# Varying an antibody against a nucleotidyltransferase domain protein

The target was a polymerase beta nucleotidyltransferase domain-containing protein from the Microgenomates group.

Target sequence: MLDFKISQLLGRIVYKYLPKDSYNAFVFGSRATGKNRKFSDLDLGIKGPKPLTPKEYILIKNDLDDSDIPYRVDLVDFAKVNNKFKQILNSSIIKI

Starting antibody Fv: VH: QVQLQESGPGLVKPSQTLSLTCSFSGFSLNKYEEMVGWIRQPSGKGLEWLAYIMYFDATEYNPSLKSRLTISKDTSKNQVSLKITSVTAADTAVYFCARTHAYIINYWGQGTLVTVSS VL: DIQMTQSTSSLSASVGDRVTITCRASQRIDNLLAWYQQKPGKAVKLLIYYAKKLQSGVPSRFSGSGSGTDYTLTISSLQQEDFATYFCQQLVTLTPTFGQGTKLEIK

Modelled complex:
């Protein structure tokens, strides 16, 4: 189960740089299914109308790394993944 | 430690397909932020980016060469391959593979020379 | 595409000199720039990323500066092993582009 404070922090970081009305942020992977270890990485997905620019990706990643989140956050731009991997969106996710 | 090594044919005849392989260690293409790419340098000239590939099978190609390029991976072998079709003398260059992490090209192989000659 | 221009193709200097190498982008790149060192027969080495950040293991005599479209790489006291070709690269677009290179030669 994702901590509410962590969920709020993820949202504040992502939507500082991206419009909330057009970009969806979500947790996927082991933390979304509940199979995670206590300190395993958090998989954070972003899906919007176009790929993140390198600047947007870098700014979000730097803020995630500098935050109080106690584990590493892997940032994934789902606008770049092919349709095979987009099937992750049909499984358990936690919307931010 | 991160290491990448290119292997290639050395010599290729015009109109044929050039095939290159990058073998790497110290990282895997099973992390969302990792990419492996190819860059080339003709003798006495600047660097030209060719392609990169990510874990999610996303690929990007230099638009001026896209119709002739195919990048692929074999994650079980930690290998990335590049094919260039219909080669000419203009494809003679040193070919580098490189690791890119979060858009930073931070490790390069030593390069392999490919000569296109009749 | 963002064009990267290194107006000086070669530069002569002596050991101990302070050397600057310049790079200009065709549009603003907001410090999204890297510097590389290339020596014949060796792997290319990342020196500086995000215009000013020193890569791990790179000597502190290397530094980066600049903003907007104009960026510099500085070697504060040139060493024998620093004779090489230096390239800049923009990090703004998904299609990386490089400067033409500046060859640093012994005087």

All structures and binding effects described here were computed, and none was measured experimentally. Residues are numbered sequentially along each chain, without an antibody numbering scheme. Binder residues are marked heavy or light; all others belong to the target.

The site spanned a helix running from Pro54 to Asn62, a strand from Asp74 to Asp77, and a loop and helix from Lys80 to Ile88, with neighboring residues. Each design was made from, and compared with, the best so far, called the incumbent.

## Design 1

The first substitution put phenylalanine in place of heavy Tyr32, which lay against Val76 from CDR-H1. The predicted effect on binding was neutral, and the start remained the incumbent. The new ring touched Tyr57, Val76, Asp77 and Lys80, and the hydroxyl appeared dispensable.

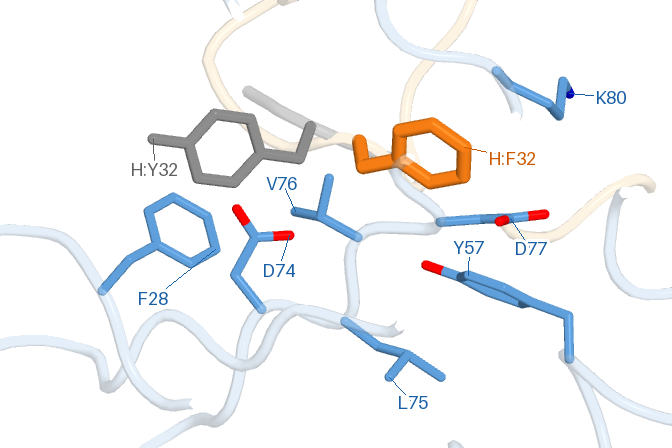
Phenylalanine (orange) in place of heavy Tyr32 (gray), with target residues including Tyr57, Val76 and Asp77 in blue. In every panel, a dashed line is a polar contact in that particular model; the text goes by what most predictions agree on, which may be fewer bonds.

## Design 2

Arginine went in place of heavy Lys31, which had no stable contact, and tyrosine in place of light Val92, which grazed Pro54. Following these substitutions, predicted binding was enhanced, and this design became the incumbent.

The arginine formed a salt bridge with Asp41 and lay against Asp74 and, despite their shared charge, Arg72. The tyrosine still only grazed Pro54. Arginine's reach and broad charged tip offered the likelier explanation, although the substitutions were not separated.

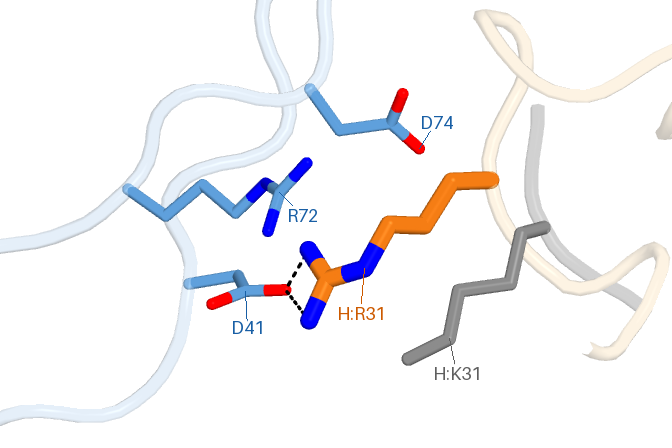
Arginine in place of heavy Lys31, with Asp41, Arg72 and Asp74.

## Design 3

The binder received aspartate in place of heavy Asn30 and leucine in place of light Tyr92, which had brushed Asp74 and Pro54 respectively. Its modelled grip loosened, and both were dropped. The leucine met Lys55, while the aspartate found no lasting partner. An added negative charge near Asp74 may have been unwelcome.

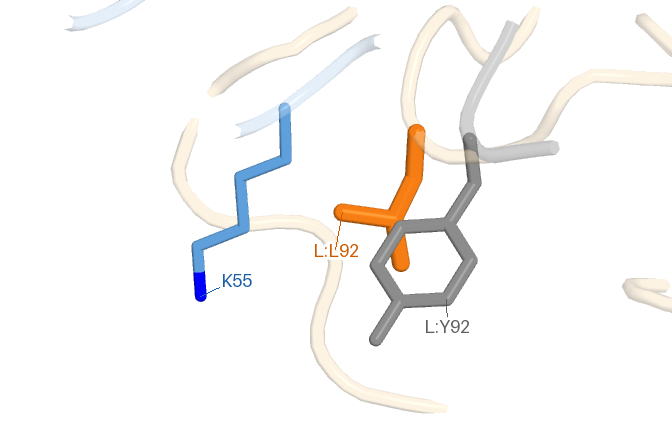
Leucine in place of light Tyr92, with Lys55.

## Design 4

Tyrosine went in place of heavy Phe56, a CDR-H2 residue nestled among Phe28, Val76, Val81, Phe85 and Ile88, and threonine in place of light Tyr92, beside Pro54. This binder was expected to bind about as avidly as the incumbent, which stayed. The tyrosine kept those hydrophobic neighbors and a backbone hydrogen bond with Asn82. The threonine skimmed Pro54 and Lys55, suggesting that light position 92 needed no ring.

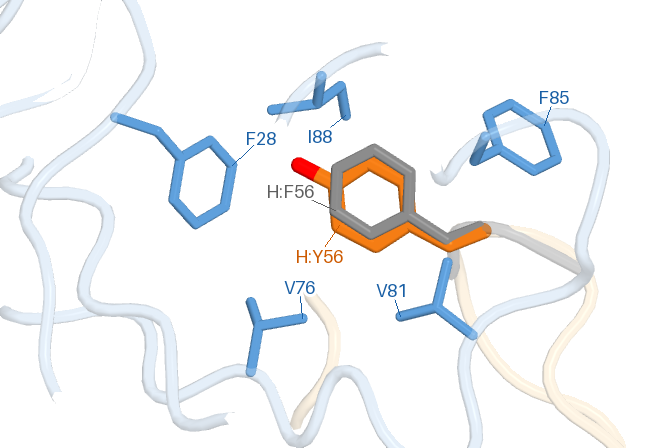
Tyrosine in place of heavy Phe56, with Phe28, Val76, Val81, Phe85 and Ile88.

## Design 5

Heavy Tyr32 touched Tyr57, Leu75, Val76 and Asp77, and its backbone hydrogen-bonded to Asp74. Arginine went in its place, with valine in place of light Tyr92. The predicted effect was unfavorable, and neither was kept. The valine grazed Pro54 as before. The arginine gained a salt bridge with Asp43 but left Tyr57, Leu75 and Asp77, probably a poor trade for the ring's packing.

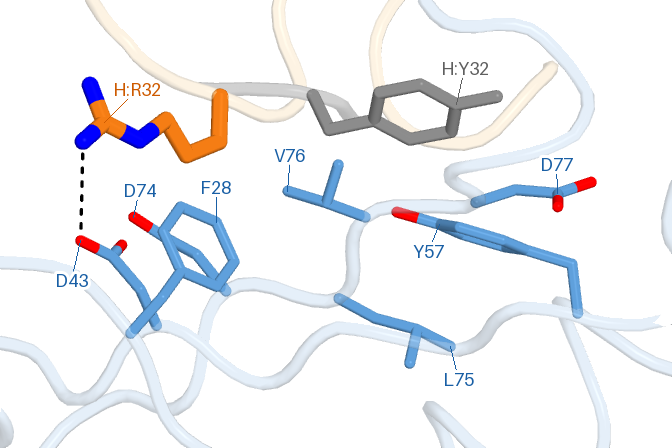
Arginine in place of heavy Tyr32, with Asp43, Tyr57, Asp74 and Val76.

## Design 6

Leucine went in place of heavy Tyr103, which rested on Pro54, Tyr57 and Ile58 from CDR-H3. Following this substitution, computed binding was reduced, so tyrosine stayed. Leucine reached the same residues, leaving no clear local explanation, although heavy Phe56 lost its contacts with Asn82 and Ile88.

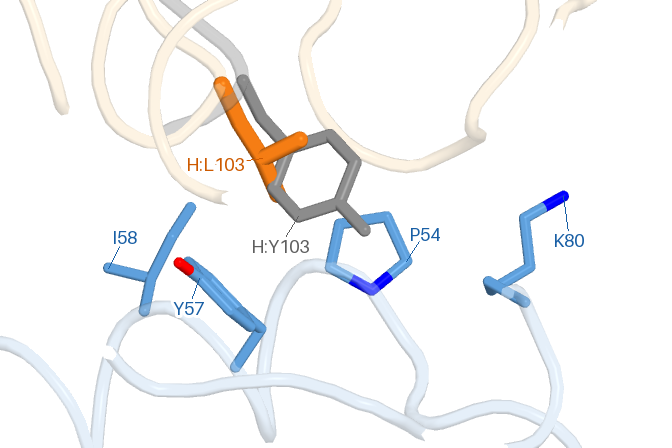
Leucine in place of heavy Tyr103, with Pro54, Tyr57 and Ile58.

## Design 7

The binder took aspartate in place of heavy Arg31, the partner of Asp41, and histidine in place of heavy Phe56, in the hydrophobic cluster. Its predicted grip loosened greatly, and the incumbent stood.

The pose shifted. The aspartate held no stable contact, while the histidine touched Lys80 and Val81 and hydrogen-bonded to the Lys80 backbone. Charge reversal near Asp41 and a smaller, polar ring could both have contributed.

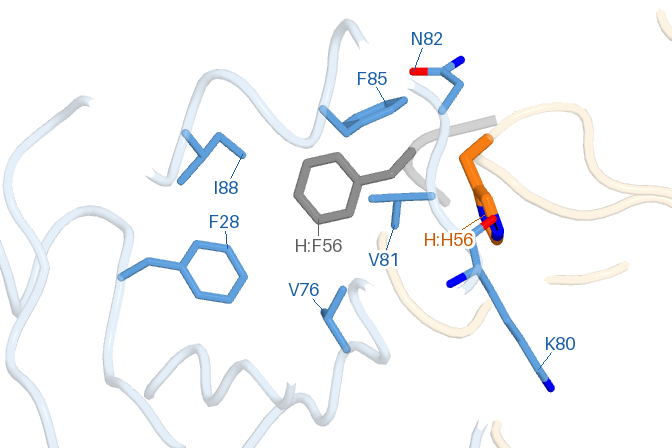
Histidine in place of heavy Phe56, with Phe28, Lys80, Val81 and Phe85.

## Design 8

Lysine went in place of heavy Tyr103, which covered Pro54, Tyr57 and Ile58, and isoleucine in place of light Leu32, which leaned on Lys55. This binder was expected to bind far less avidly than the incumbent and was set aside. It could not be placed reliably on the target, so contacts gave no explanation. A charge on a largely nonpolar helix face was one plausible cost.

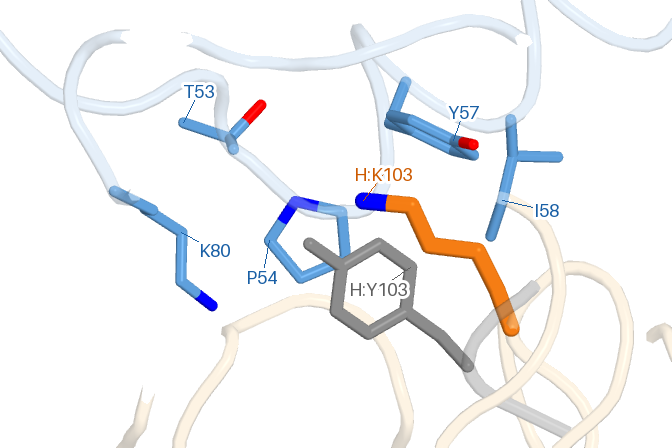
Lysine in place of heavy Tyr103, laid onto the earlier design's pose, with Pro54, Tyr57 and Ile58.

## Design 9

Histidine went in place of heavy Arg31, which contacted Asp41, Arg72 and Asp74. The predicted effect was strongly unfavorable, and arginine stayed. Histidine hydrogen-bonded to Asp74 but made no bridge to Asp41. This lone substitution showed that the position mattered, probably because a shorter, mostly neutral side chain could not replace that pairing.

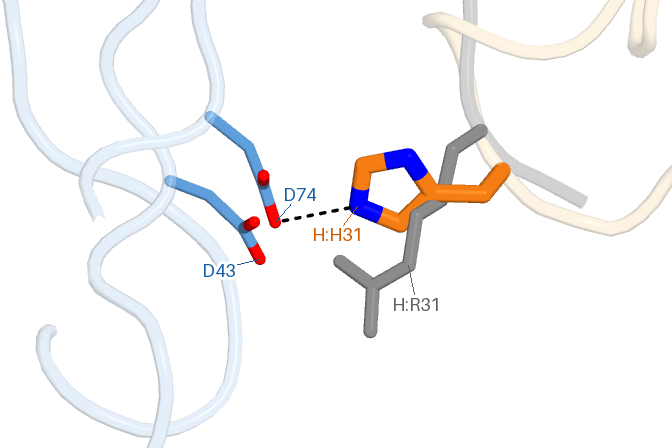
Histidine in place of heavy Arg31, with Asp43 and Asp74 and the old binder laid onto the new pose.

## Design 10

Leucine went in place of light Asp30, a CDR-L1 residue salt-bridged to Lys55. Following this substitution, modelled binding was sharply reduced, and aspartate was retained. Leucine still touched Lys55 but could not complement its charge, the likely cause. Heavy Phe56 also lost contact with Phe28 and Asn82.

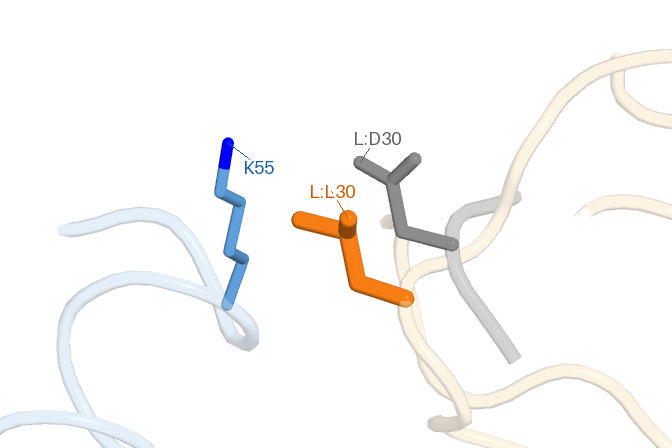
Leucine in place of light Asp30, with Lys55.

## Design 11

The binder received tryptophan in place of both heavy Glu33, which bridged to Lys61 and Arg72, and heavy Ala102, which brushed Ile58. Its computed grip loosened greatly, and both were discarded. No reliable pose emerged, so lost charge pairing and excess bulk remained conjectures.

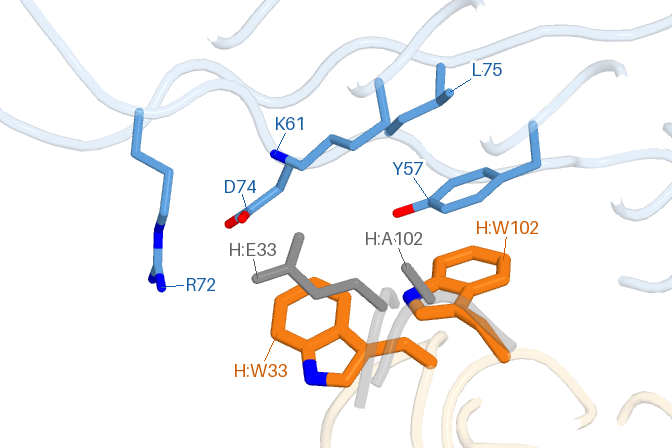
Tryptophans in place of heavy Glu33 and heavy Ala102, with Tyr57, Lys61 and Arg72.

## Design 12

Phenylalanine went in place of light Leu91, a CDR-L3 residue that scarcely reached Pro54 and Ile58. This binder was expected to bind more avidly than the incumbent and replaced it. The ring settled against Ile58, suggesting that the larger hydrophobic side chain filled space that leucine had left open.

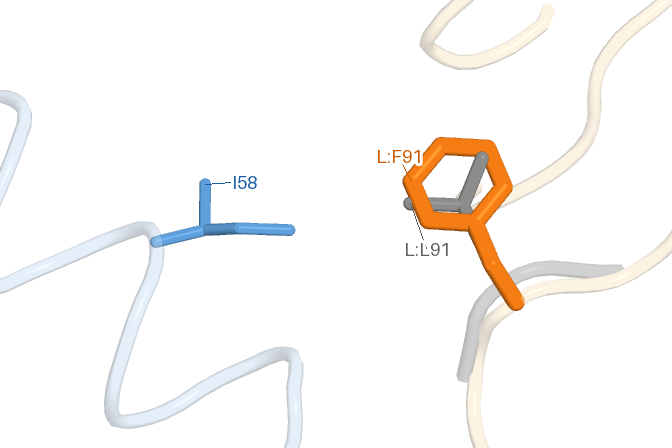
Phenylalanine in place of light Leu91, with Ile58.

## Design 13

Asparagine went in place of heavy Arg31, paired with Asp41, and lysine in place of heavy Glu33, paired with Lys61 and Arg72. The predicted effect was strongly unfavorable, and neither was kept. The asparagine had no steady partner. The lysine bridged to Asp74 but sat near the positive Lys61 and Arg72, so repulsion and the lost pairings probably outweighed that gain.

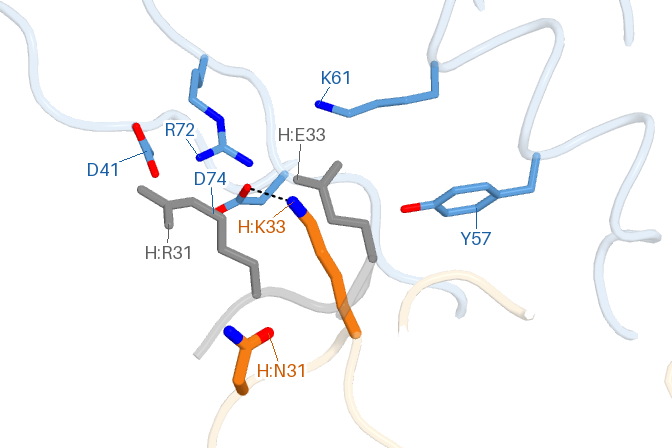
Lysine in place of heavy Glu33 and asparagine in place of heavy Arg31, with Asp41, Lys61, Arg72 and Asp74.

## Design 14

Aspartate went in place of heavy Glu33, the partner of Lys61 and Arg72, and serine in place of light Lys52, which had no lasting contact. Following these substitutions, predicted binding was essentially unaltered, and the incumbent stayed. The aspartate preserved both salt bridges and the serine remained unengaged. Charge seemed to matter more than length at heavy position 33.

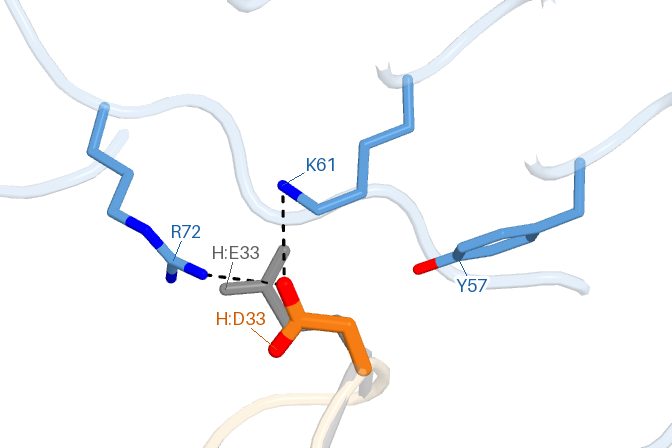
Aspartate in place of heavy Glu33, with Tyr57, Lys61 and Arg72.

## Design 15

The binder took phenylalanine in place of heavy Tyr32, which lay against Tyr57 and the strand, and arginine in place of heavy Tyr55, which grazed Asp74. Its modelled grip tightened, and both were carried forward.

The arginine formed salt bridges with Asp43 and Asp74, while the phenylalanine kept the old contacts and added Lys80. Since phenylalanine alone had been neutral in Design 1, the arginine was the likelier contributor, although the background sequence differed.

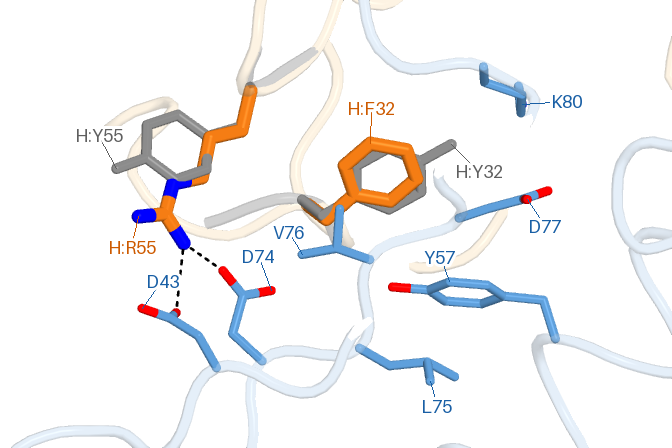
Phenylalanine in place of heavy Tyr32 and arginine in place of heavy Tyr55, with Asp43, Tyr57, Asp74 and Val76.

## Design 16

Tryptophan went in place of heavy Phe56, in the hydrophobic cluster, and valine in place of light Phe91, against Ile58. This binder was expected to bind less avidly than the incumbent and was dropped. The tryptophan kept Val81 and Phe85 and reached Leu89, but left Phe28, Val76 and Ile88. The valine merely brushed Pro54. One may have been too large, the other too small.

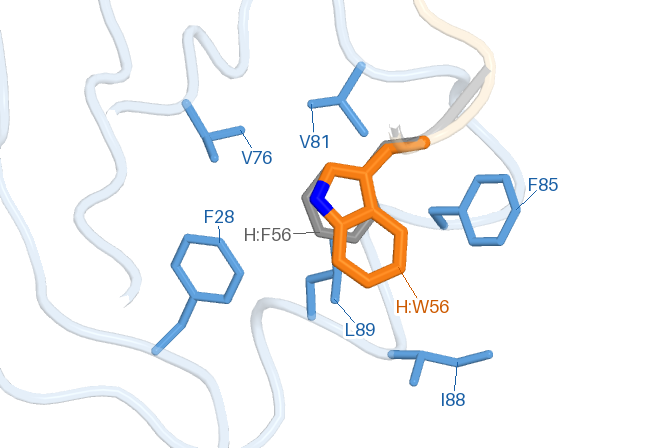
Tryptophan in place of heavy Phe56, with Phe28, Val81, Phe85 and Leu89.

## Design 17

Threonine went in place of light Tyr50, which met Ile58 from CDR-L2. The predicted effect was neutral, and tyrosine stayed. Threonine made no stable contact, and heavy Tyr103 also left Ile58, suggesting that these contacts added little.

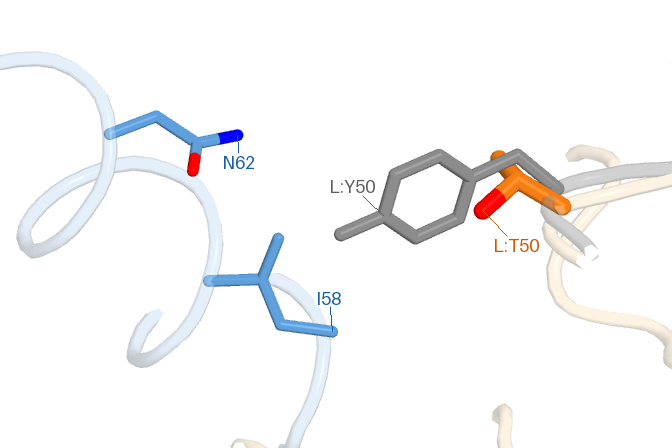
Threonine in place of light Tyr50, with Ile58 and Asn62.

## Design 18

Methionine went in place of light Thr93, which skimmed Pro54. Following this substitution, computed binding was about the same, and the incumbent stood. Methionine likewise only skimmed Pro54, so its extra length apparently found no use. Light Phe91 lost its Ile58 contact without evident cost, leaving some doubt about the explanation for Design 12.

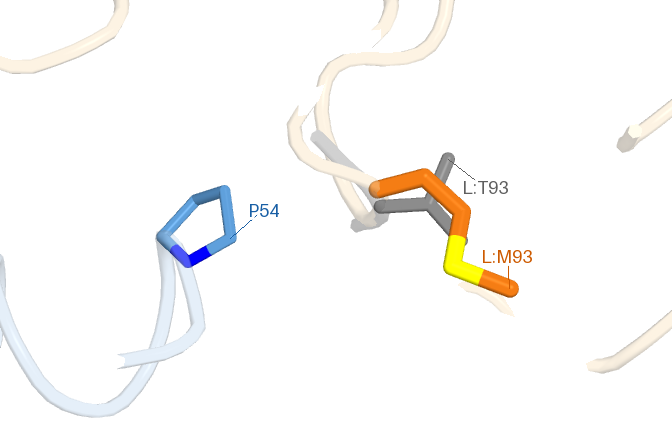
Methionine in place of light Thr93, with Pro54.

## What the predictions favor

Design 15 was the best overall, with predicted binding far better than the start's. It carried heavy Arg31, heavy Phe32, heavy Arg55, light Phe91 and light Tyr92.

Final sequence: VH: QVQLQESGPGLVKPSQTLSLTCSFSGFSLNRFEEMVGWIRQPSGKGLEWLAYIMRFDATEYNPSLKSRLTISKDTSKNQVSLKITSVTAADTAVYFCARTHAYIINYWGQGTLVTVSS VL: DIQMTQSTSSLSASVGDRVTITCRASQRIDNLLAWYQQKPGKAVKLLIYYAKKLQSGVPSRFSGSGSGTDYTLTISSLQQEDFATYFCQQFYTLTPTFGQGTKLEIK

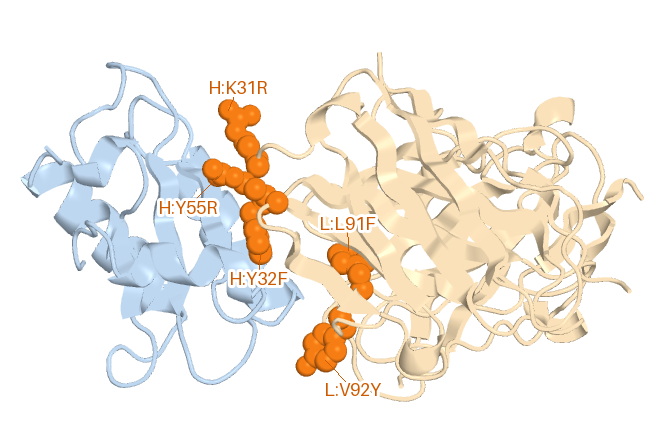
The final complex, with the target pale blue, the binder pale orange and side chains differing from the start as orange spheres.

The predictions favor matched charges: arginine at heavy 31 for Asp41, probably arginine at heavy 55 for Asp43 and Asp74, either acidic residue at heavy 33 for Lys61 and Arg72, and aspartate at light 30 for Lys55.

They also favor aromatic packing: phenylalanine or tyrosine at heavy 32 along the strand and at heavy 56 in the hydrophobic cluster, with tyrosine at heavy 103 and phenylalanine at light 91 by the Ile58 helix. Light positions 50, 52, 92 and 93 appeared more tolerant.

They argue against removing or reversing the paired charges, and against exchanging those rings for smaller or charged side chains. Tryptophan at heavy 33, 56 or 102 also looked risky, although it was only tried alongside another substitution.